The DUF5348 domain-containing protein from Paenibacillus poses a problem of mixed chemistry. Its site sets aromatic side chains and a methionine among charged and small polar residues, so a binder must cover greasy surfaces without stranding the polar groups beside them.

Target sequence: MKDKIKAALIKLEPELKRVAKLIEEGENDGIYDREDPDAQYLRSMFNVISEDLSKTRRYIRQLSAPLVAEETIYKRPDGRYGSRTSYYTSGAAIEYLFTDSWGDQVWVYSHIEHNGEDYYIVNNPKLSLEGLRVRVKRLPMWD

Starting binder, an 80-residue minibinder: RYYRYRFYRKRVGKEVHKLLEKNGFEVRQVYFHKDKPYDILFSVRDRKTGKLIDALVYLKDGIKVYVYDPDDGKLVEKIL

Every structure and binding outcome here was computed, and none was measured. Each design was made from the running best and compared with it. Substitutions were always in the binder, and the residues that a binder position touched belong to the target.

## Design 1

Lysine went in place of Arg28, which hydrogen-bonded to the target's Thr85 backbone near Arg138, and methionine in place of Leu41, which grazed Thr89. The design came out ahead in the prediction and became the running best. Lys28 gave up the hydrogen bond but escaped the like-charge pairing, while Met41 reached the target's Tyr87. Either reduced repulsion or added packing could have helped.

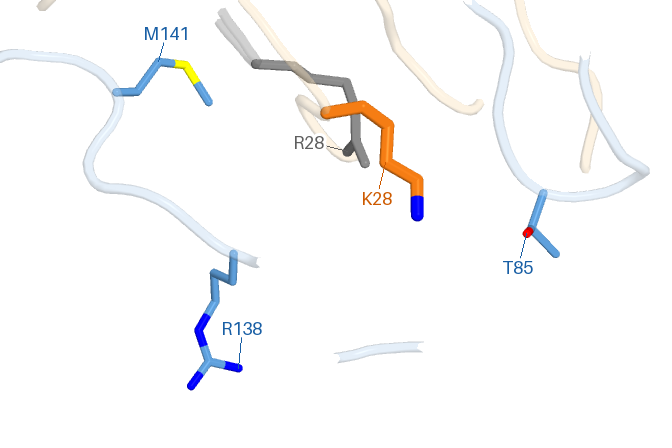
Lysine (orange) in place of Arg28 (gray), with target Thr85, Arg138 and Met141 (blue). The close-ups each come from a single predicted structure, whose polar contacts are dashed; the description keeps to bonds found in a majority of the models.

## Design 2

Glutamine was tried in place of Lys14, which lay against the target's Trp142, and asparagine in place of Asp54, which salt-bridged Arg80 and hydrogen-bonded to Tyr87. Predicted affinity was lower. The binder shifted, and although Gln14 still met Trp142, Asn54 made neither bond, suggesting that the negative charge mattered.

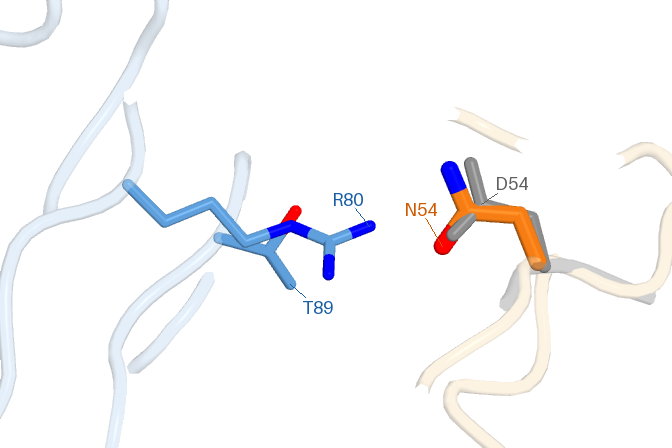
Asparagine in place of Asp54 near target Arg80 and Thr89, with the old binder overlaid on the new pose.

## Design 3

This design put phenylalanine in place of Val27, which touched the target's Met141, and tyrosine in place of Asp54, the partner of Arg80 and Tyr87. It fell far behind in the prediction. The binder could not be placed reliably, so no contacts explained the loss.

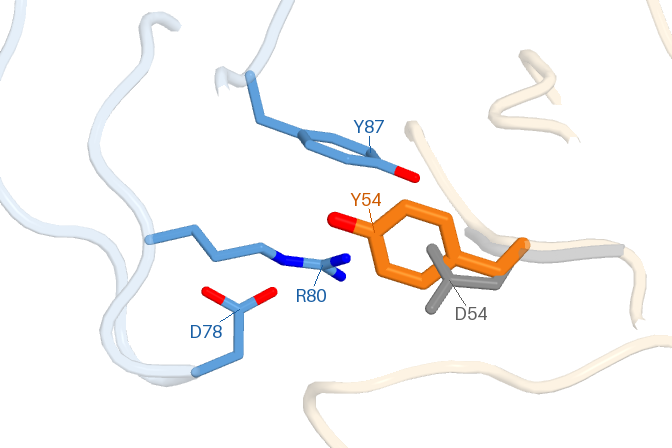
Tyrosine in place of Asp54, overlaid on the earlier pose, with target Asp78, Arg80 and Tyr87.

## Design 4

Tyrosine went in place of Met41, which rested on the target's Tyr87, and threonine in place of Leu52, which spanned Arg76, Thr85, Ser86 and Tyr87. The modelled interface deteriorated. In a shifted pose, Tyr41 found no lasting partner and Thr52 kept only Tyr87, so lost packing was a plausible cause.

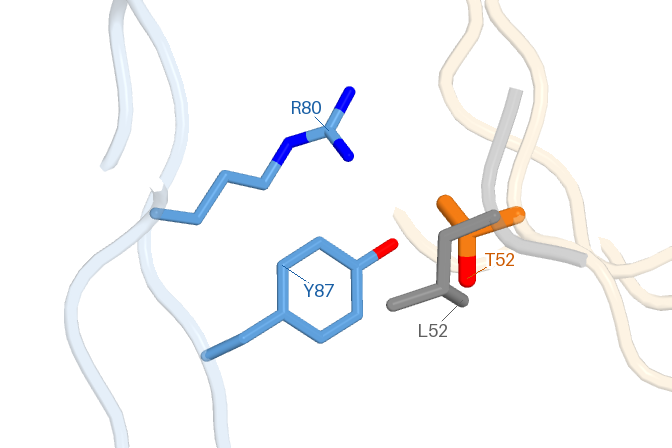
Threonine in place of Leu52 near target Arg80 and Tyr87, with the old binder overlaid on the new pose.

## Design 5

Lysine stood in place of Tyr31, which covered the target's Thr89 and Ala92, and methionine in place of Ile53, whose backbone hydrogen-bonded to Tyr87. Predicted affinity was about the same, and neither was kept. Lys31 traded packing for a hydrogen bond to the Gly91 backbone, perhaps an even exchange, while Met53 preserved the backbone bond.

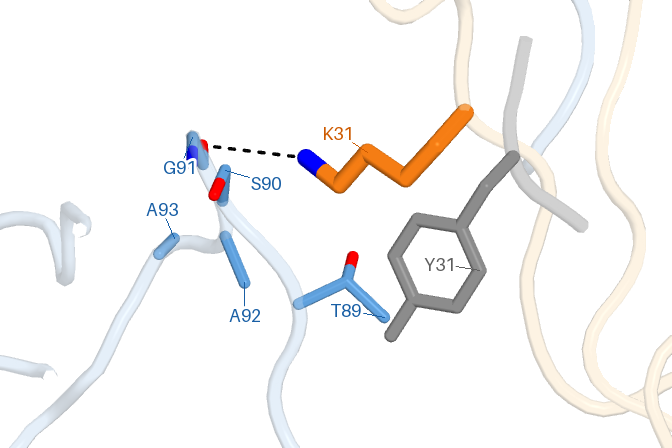
Lysine in place of Tyr31, with target Thr89, Gly91 and Ala92.

## Design 6

Next came threonine in place of Tyr3, which leaned on the target's Glu27, and glutamine in place of Met41, which met Tyr87. The pair was predicted to diminish binding. Thr3 hydrogen-bonded to Asn47, but Gln41 merely brushed Thr89. A polar amide may have suited Tyr87 less well than methionine did.

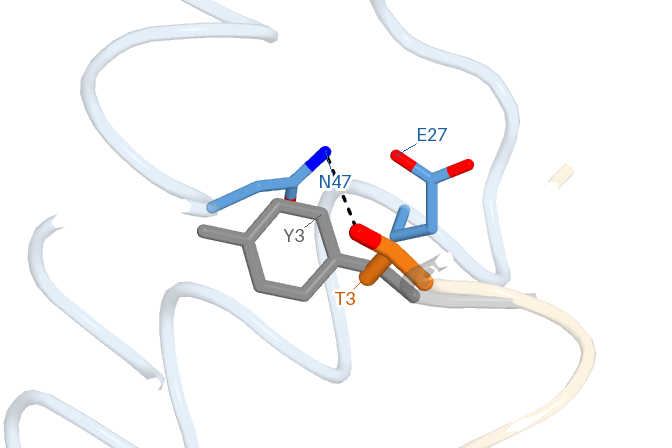
Threonine in place of Tyr3 near target Glu27 and Asn47, with the old binder overlaid on the new pose.

## Design 7

Alanine went in place of Gly13, which skimmed the target's Trp142, and tyrosine in place of Phe42, which pressed against it. The prediction was essentially unchanged, and the running best stood. Ala13 gained packing on Trp142 while binder positions 10, 32 and 42 lost it, changes that may have offset each other.

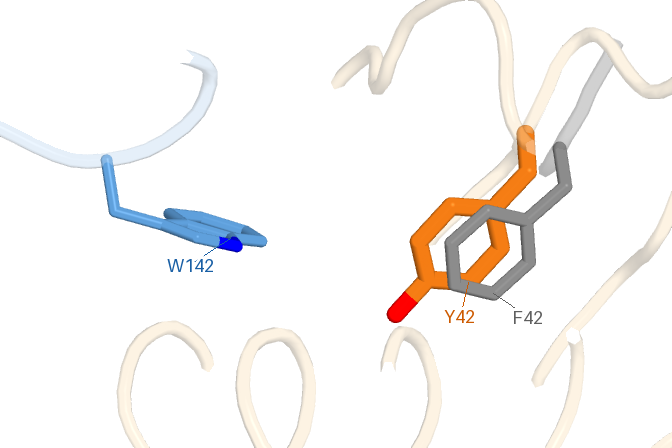
Tyrosine in place of Phe42, with target Trp142.

## Design 8

Serine was put in place of Tyr2, which had no regular partner, and tryptophan in place of Tyr3, which touched the target's Glu27. This design was predicted to bind more tightly, and both were carried forward. Ser2 stayed free and Trp3 kept Glu27. Elsewhere, the binder's Leu52 backbone bonded to the target's Arg76, and binder Asp71 met Pro77, so the benefit may have been indirect.

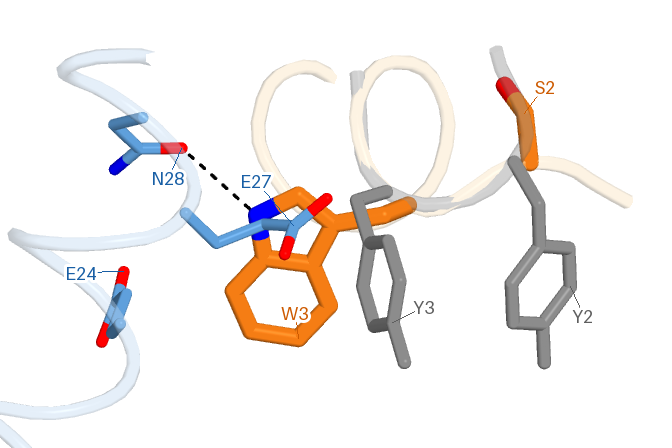
Serine in place of Tyr2 and tryptophan in place of Tyr3, with target Glu24, Glu27 and Asn28 and the old binder overlaid on the new pose.

## Design 9

Glutamate in place of Lys22 and asparagine in place of Asp72 changed two residues with no lasting target contact. Predicted affinity was far lower. Neither newcomer engaged the target, yet the binder's Met41 and Ser43 lost their packing against Tyr87. The contacts did not reveal why.

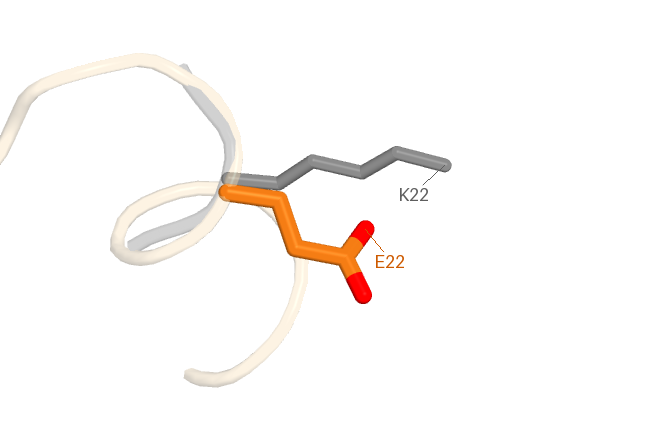
Glutamate in place of Lys22, with the old binder overlaid on the new pose and no target residue close enough to draw.

## Design 10

Arginine went in place of Lys14, on the target's Trp142, and lysine in place of Met41, on Tyr87. The modelled interface deteriorated sharply. Arg14 added a salt bridge to Asp143, and Lys41 hydrogen-bonded to Thr89 and the Ser90 backbone, but binder positions 41 and 43 no longer packed against Tyr87. New polar bonds apparently could not repay that loss.

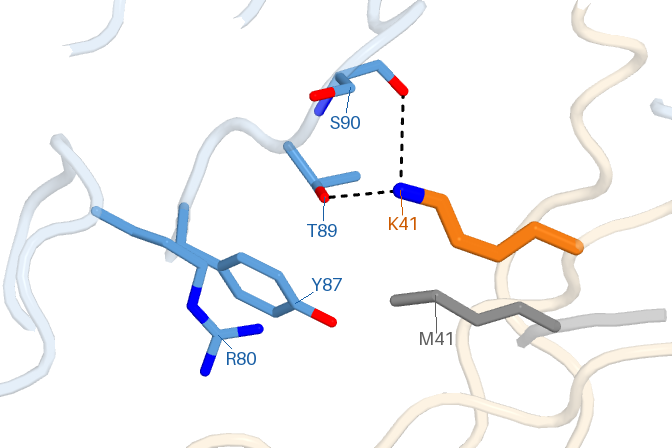
Lysine in place of Met41, with target Arg80, Tyr87, Thr89 and Ser90.

## Design 11

Lysine was tried in place of Tyr31, which covered the target's Thr89, Gly91 and Ala92, and phenylalanine in place of Leu52, which lay along Thr85 to Tyr87. The design came out far behind in the prediction, with no trustworthy pose. Since Lys31 had been tolerated earlier, suspicion fell on the bulkier Phe52.

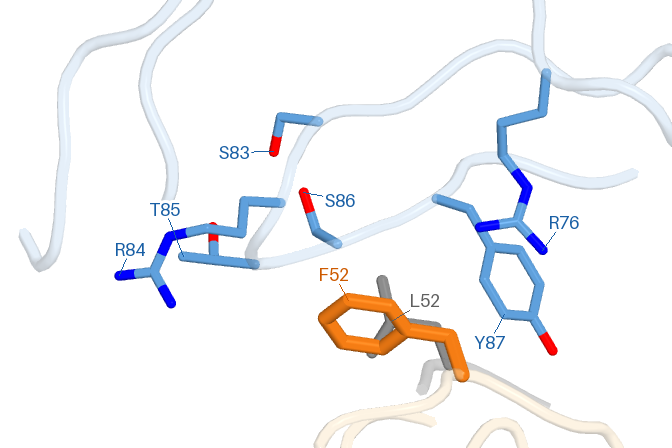
Phenylalanine in place of Leu52, overlaid on the earlier pose, with target Arg76 and Ser83 to Tyr87.

## Design 12

Isoleucine stood in place of Lys14, beside the target's Trp142, and tyrosine in place of Asp54, bonded to Arg80 and Tyr87. The binder was predicted to bind much more weakly. Ile14 kept Trp142, and Tyr54 packed against and hydrogen-bonded to Arg80 and Thr89. These contacts probably could not replace the salt bridge and the lost hold on Tyr87.

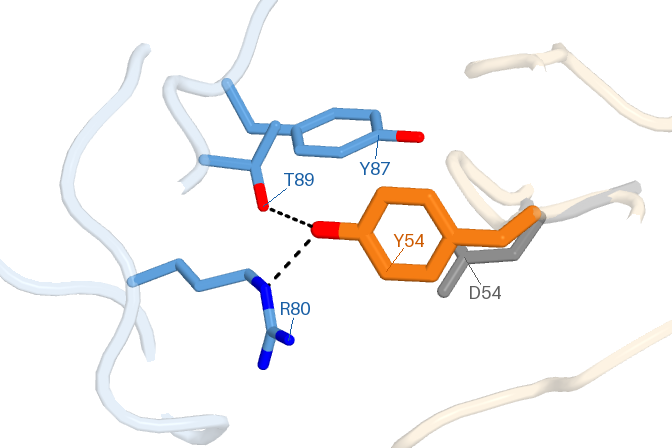
Tyrosine in place of Asp54, with target Arg80, Tyr87 and Thr89.

## Design 13

Tyrosine in place of Leu52 and arginine in place of Asp54 altered two neighbours of the target's Tyr87, the latter also paired with Arg80. Predicted affinity dropped steeply. Tyr52 only grazed Tyr87, Arg54 only grazed Thr89, and the binder's Ile53 lost its backbone bond. Added bulk and a positive charge near Arg80 may both have contributed.

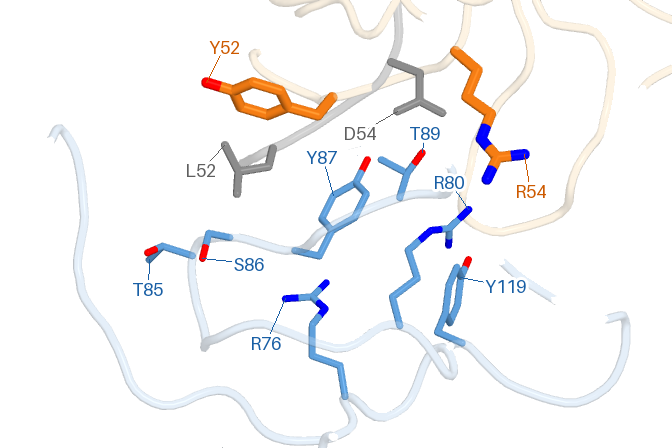
Tyrosine in place of Leu52 and arginine in place of Asp54, with target Arg80, Tyr87 and Thr89.

## Design 14

Tyrosine returned in place of Trp3, which touched the target's Glu27, alongside glutamate in place of the unengaged Lys22 and leucine in place of Ile53, whose backbone bonded to Tyr87. The modelled interface improved, making this the running best. Tyr3 settled on Asn28, Glu22 stayed free and Leu53 kept the bond. The binder's Lys28 also bonded to the Thr85 backbone, and its Asp71 salt-bridged Arg76, possibly explaining the gain. No single substitution could be credited, but Glu22's presence hinted that Asn72 had been the trouble in design 9.

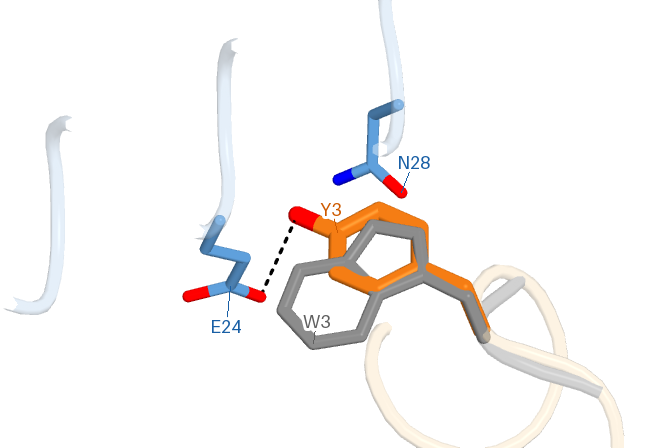
Tyrosine in place of Trp3 near target Glu24 and Asn28, with the old binder overlaid on the new pose.

## Design 15

Histidine went in place of Tyr3, against the target's Asn28, and arginine in place of Lys14, against Trp142. Predicted binding held about level, and neither was adopted. His3 made no lasting contact and Arg14 kept Trp142, suggesting that the Asn28 contact was dispensable.

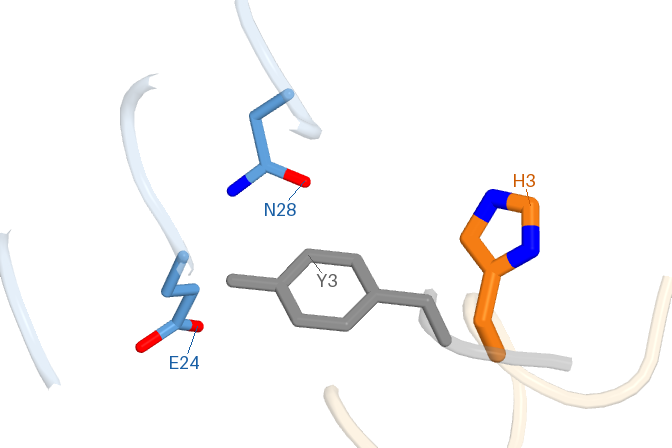
Histidine in place of Tyr3, with target Glu24 and Asn28.

## Design 16

This design put phenylalanine in place of Tyr3, on the target's Asn28; serine in place of Val30, on Met141 and Trp142; and phenylalanine in place of Leu52, on Arg76 and Thr85 to Tyr87. Together they were predicted to diminish binding greatly. Phe3 disengaged, Ser30 kept both partners, and Phe52 met only Arg84 and Tyr87. As in designs 11 and 13, a ring at position 52 seemed to fit poorly, though it was never tested alone.

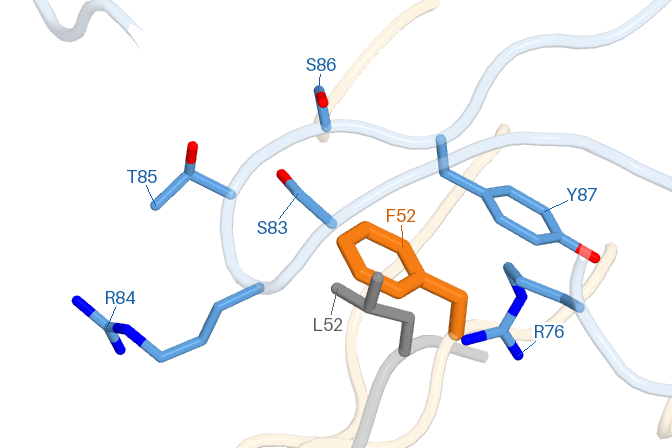
Phenylalanine in place of Leu52, with target Arg76 and Ser83 to Tyr87.

## Design 17

Tyrosine went in place of Lys10, which touched the target's Trp142 and salt-bridged Asp143, and tryptophan in place of Asp54, the partner of Arg80 and Tyr87. Predicted affinity was much lower. Tyr10 kept Trp142 and bonded to the Asp143 backbone, while Trp54 just brushed Thr89. Losing both salt bridges was a likely cause.

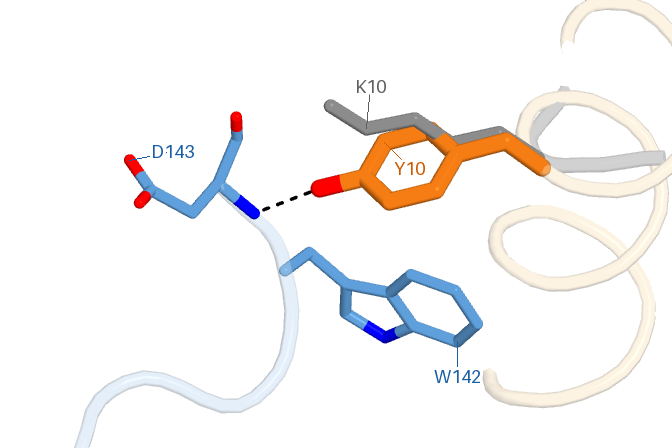
Tyrosine in place of Lys10 near target Trp142 and Asp143, with the old binder overlaid on the new pose.

## What the predictions favor

Design 14 was the overall best, far ahead of the start in the prediction and with a confidently modelled interface. It carried Ser2, Glu22, Lys28, Met41 and Leu53.

Final sequence: RSYRYRFYRKRVGKEVHKLLEENGFEVKQVYFHKDKPYDIMFSVRDRKTGKLLDALVYLKDGIKVYVYDPDDGKLVEKIL

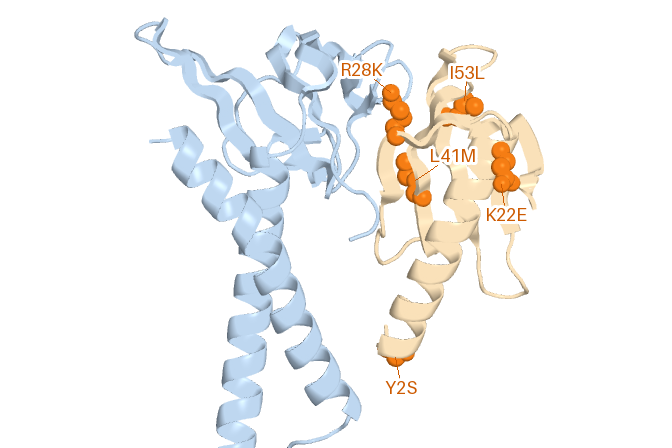
The final complex, with the target pale blue, the binder pale orange and side chains that differ from the start as orange spheres.

The predictions favor a binder that holds two patches. Around the target's Tyr87, they favor a flexible nonpolar methionine at binder position 41, leucine at 52, a backbone hydrogen bond from 53, and aspartate at 54 to link the target's Arg80 and Tyr87. Over the target's Met141 and Trp142, the best model placed the binder's aliphatic Val27 and Val30, aromatic His17, Phe32 and Phe42, and long-chained Lys10 and Lys14. Binder positions 3 and 31 appeared more forgiving.

The predictions argue against polar or aromatic residues at 41, rings or threonine at 52, and giving up the negative charge at 54, although each was tested only alongside other substitutions. Above all, they favor preserving the packing around the target's Tyr87 over adding polar bonds at its expense.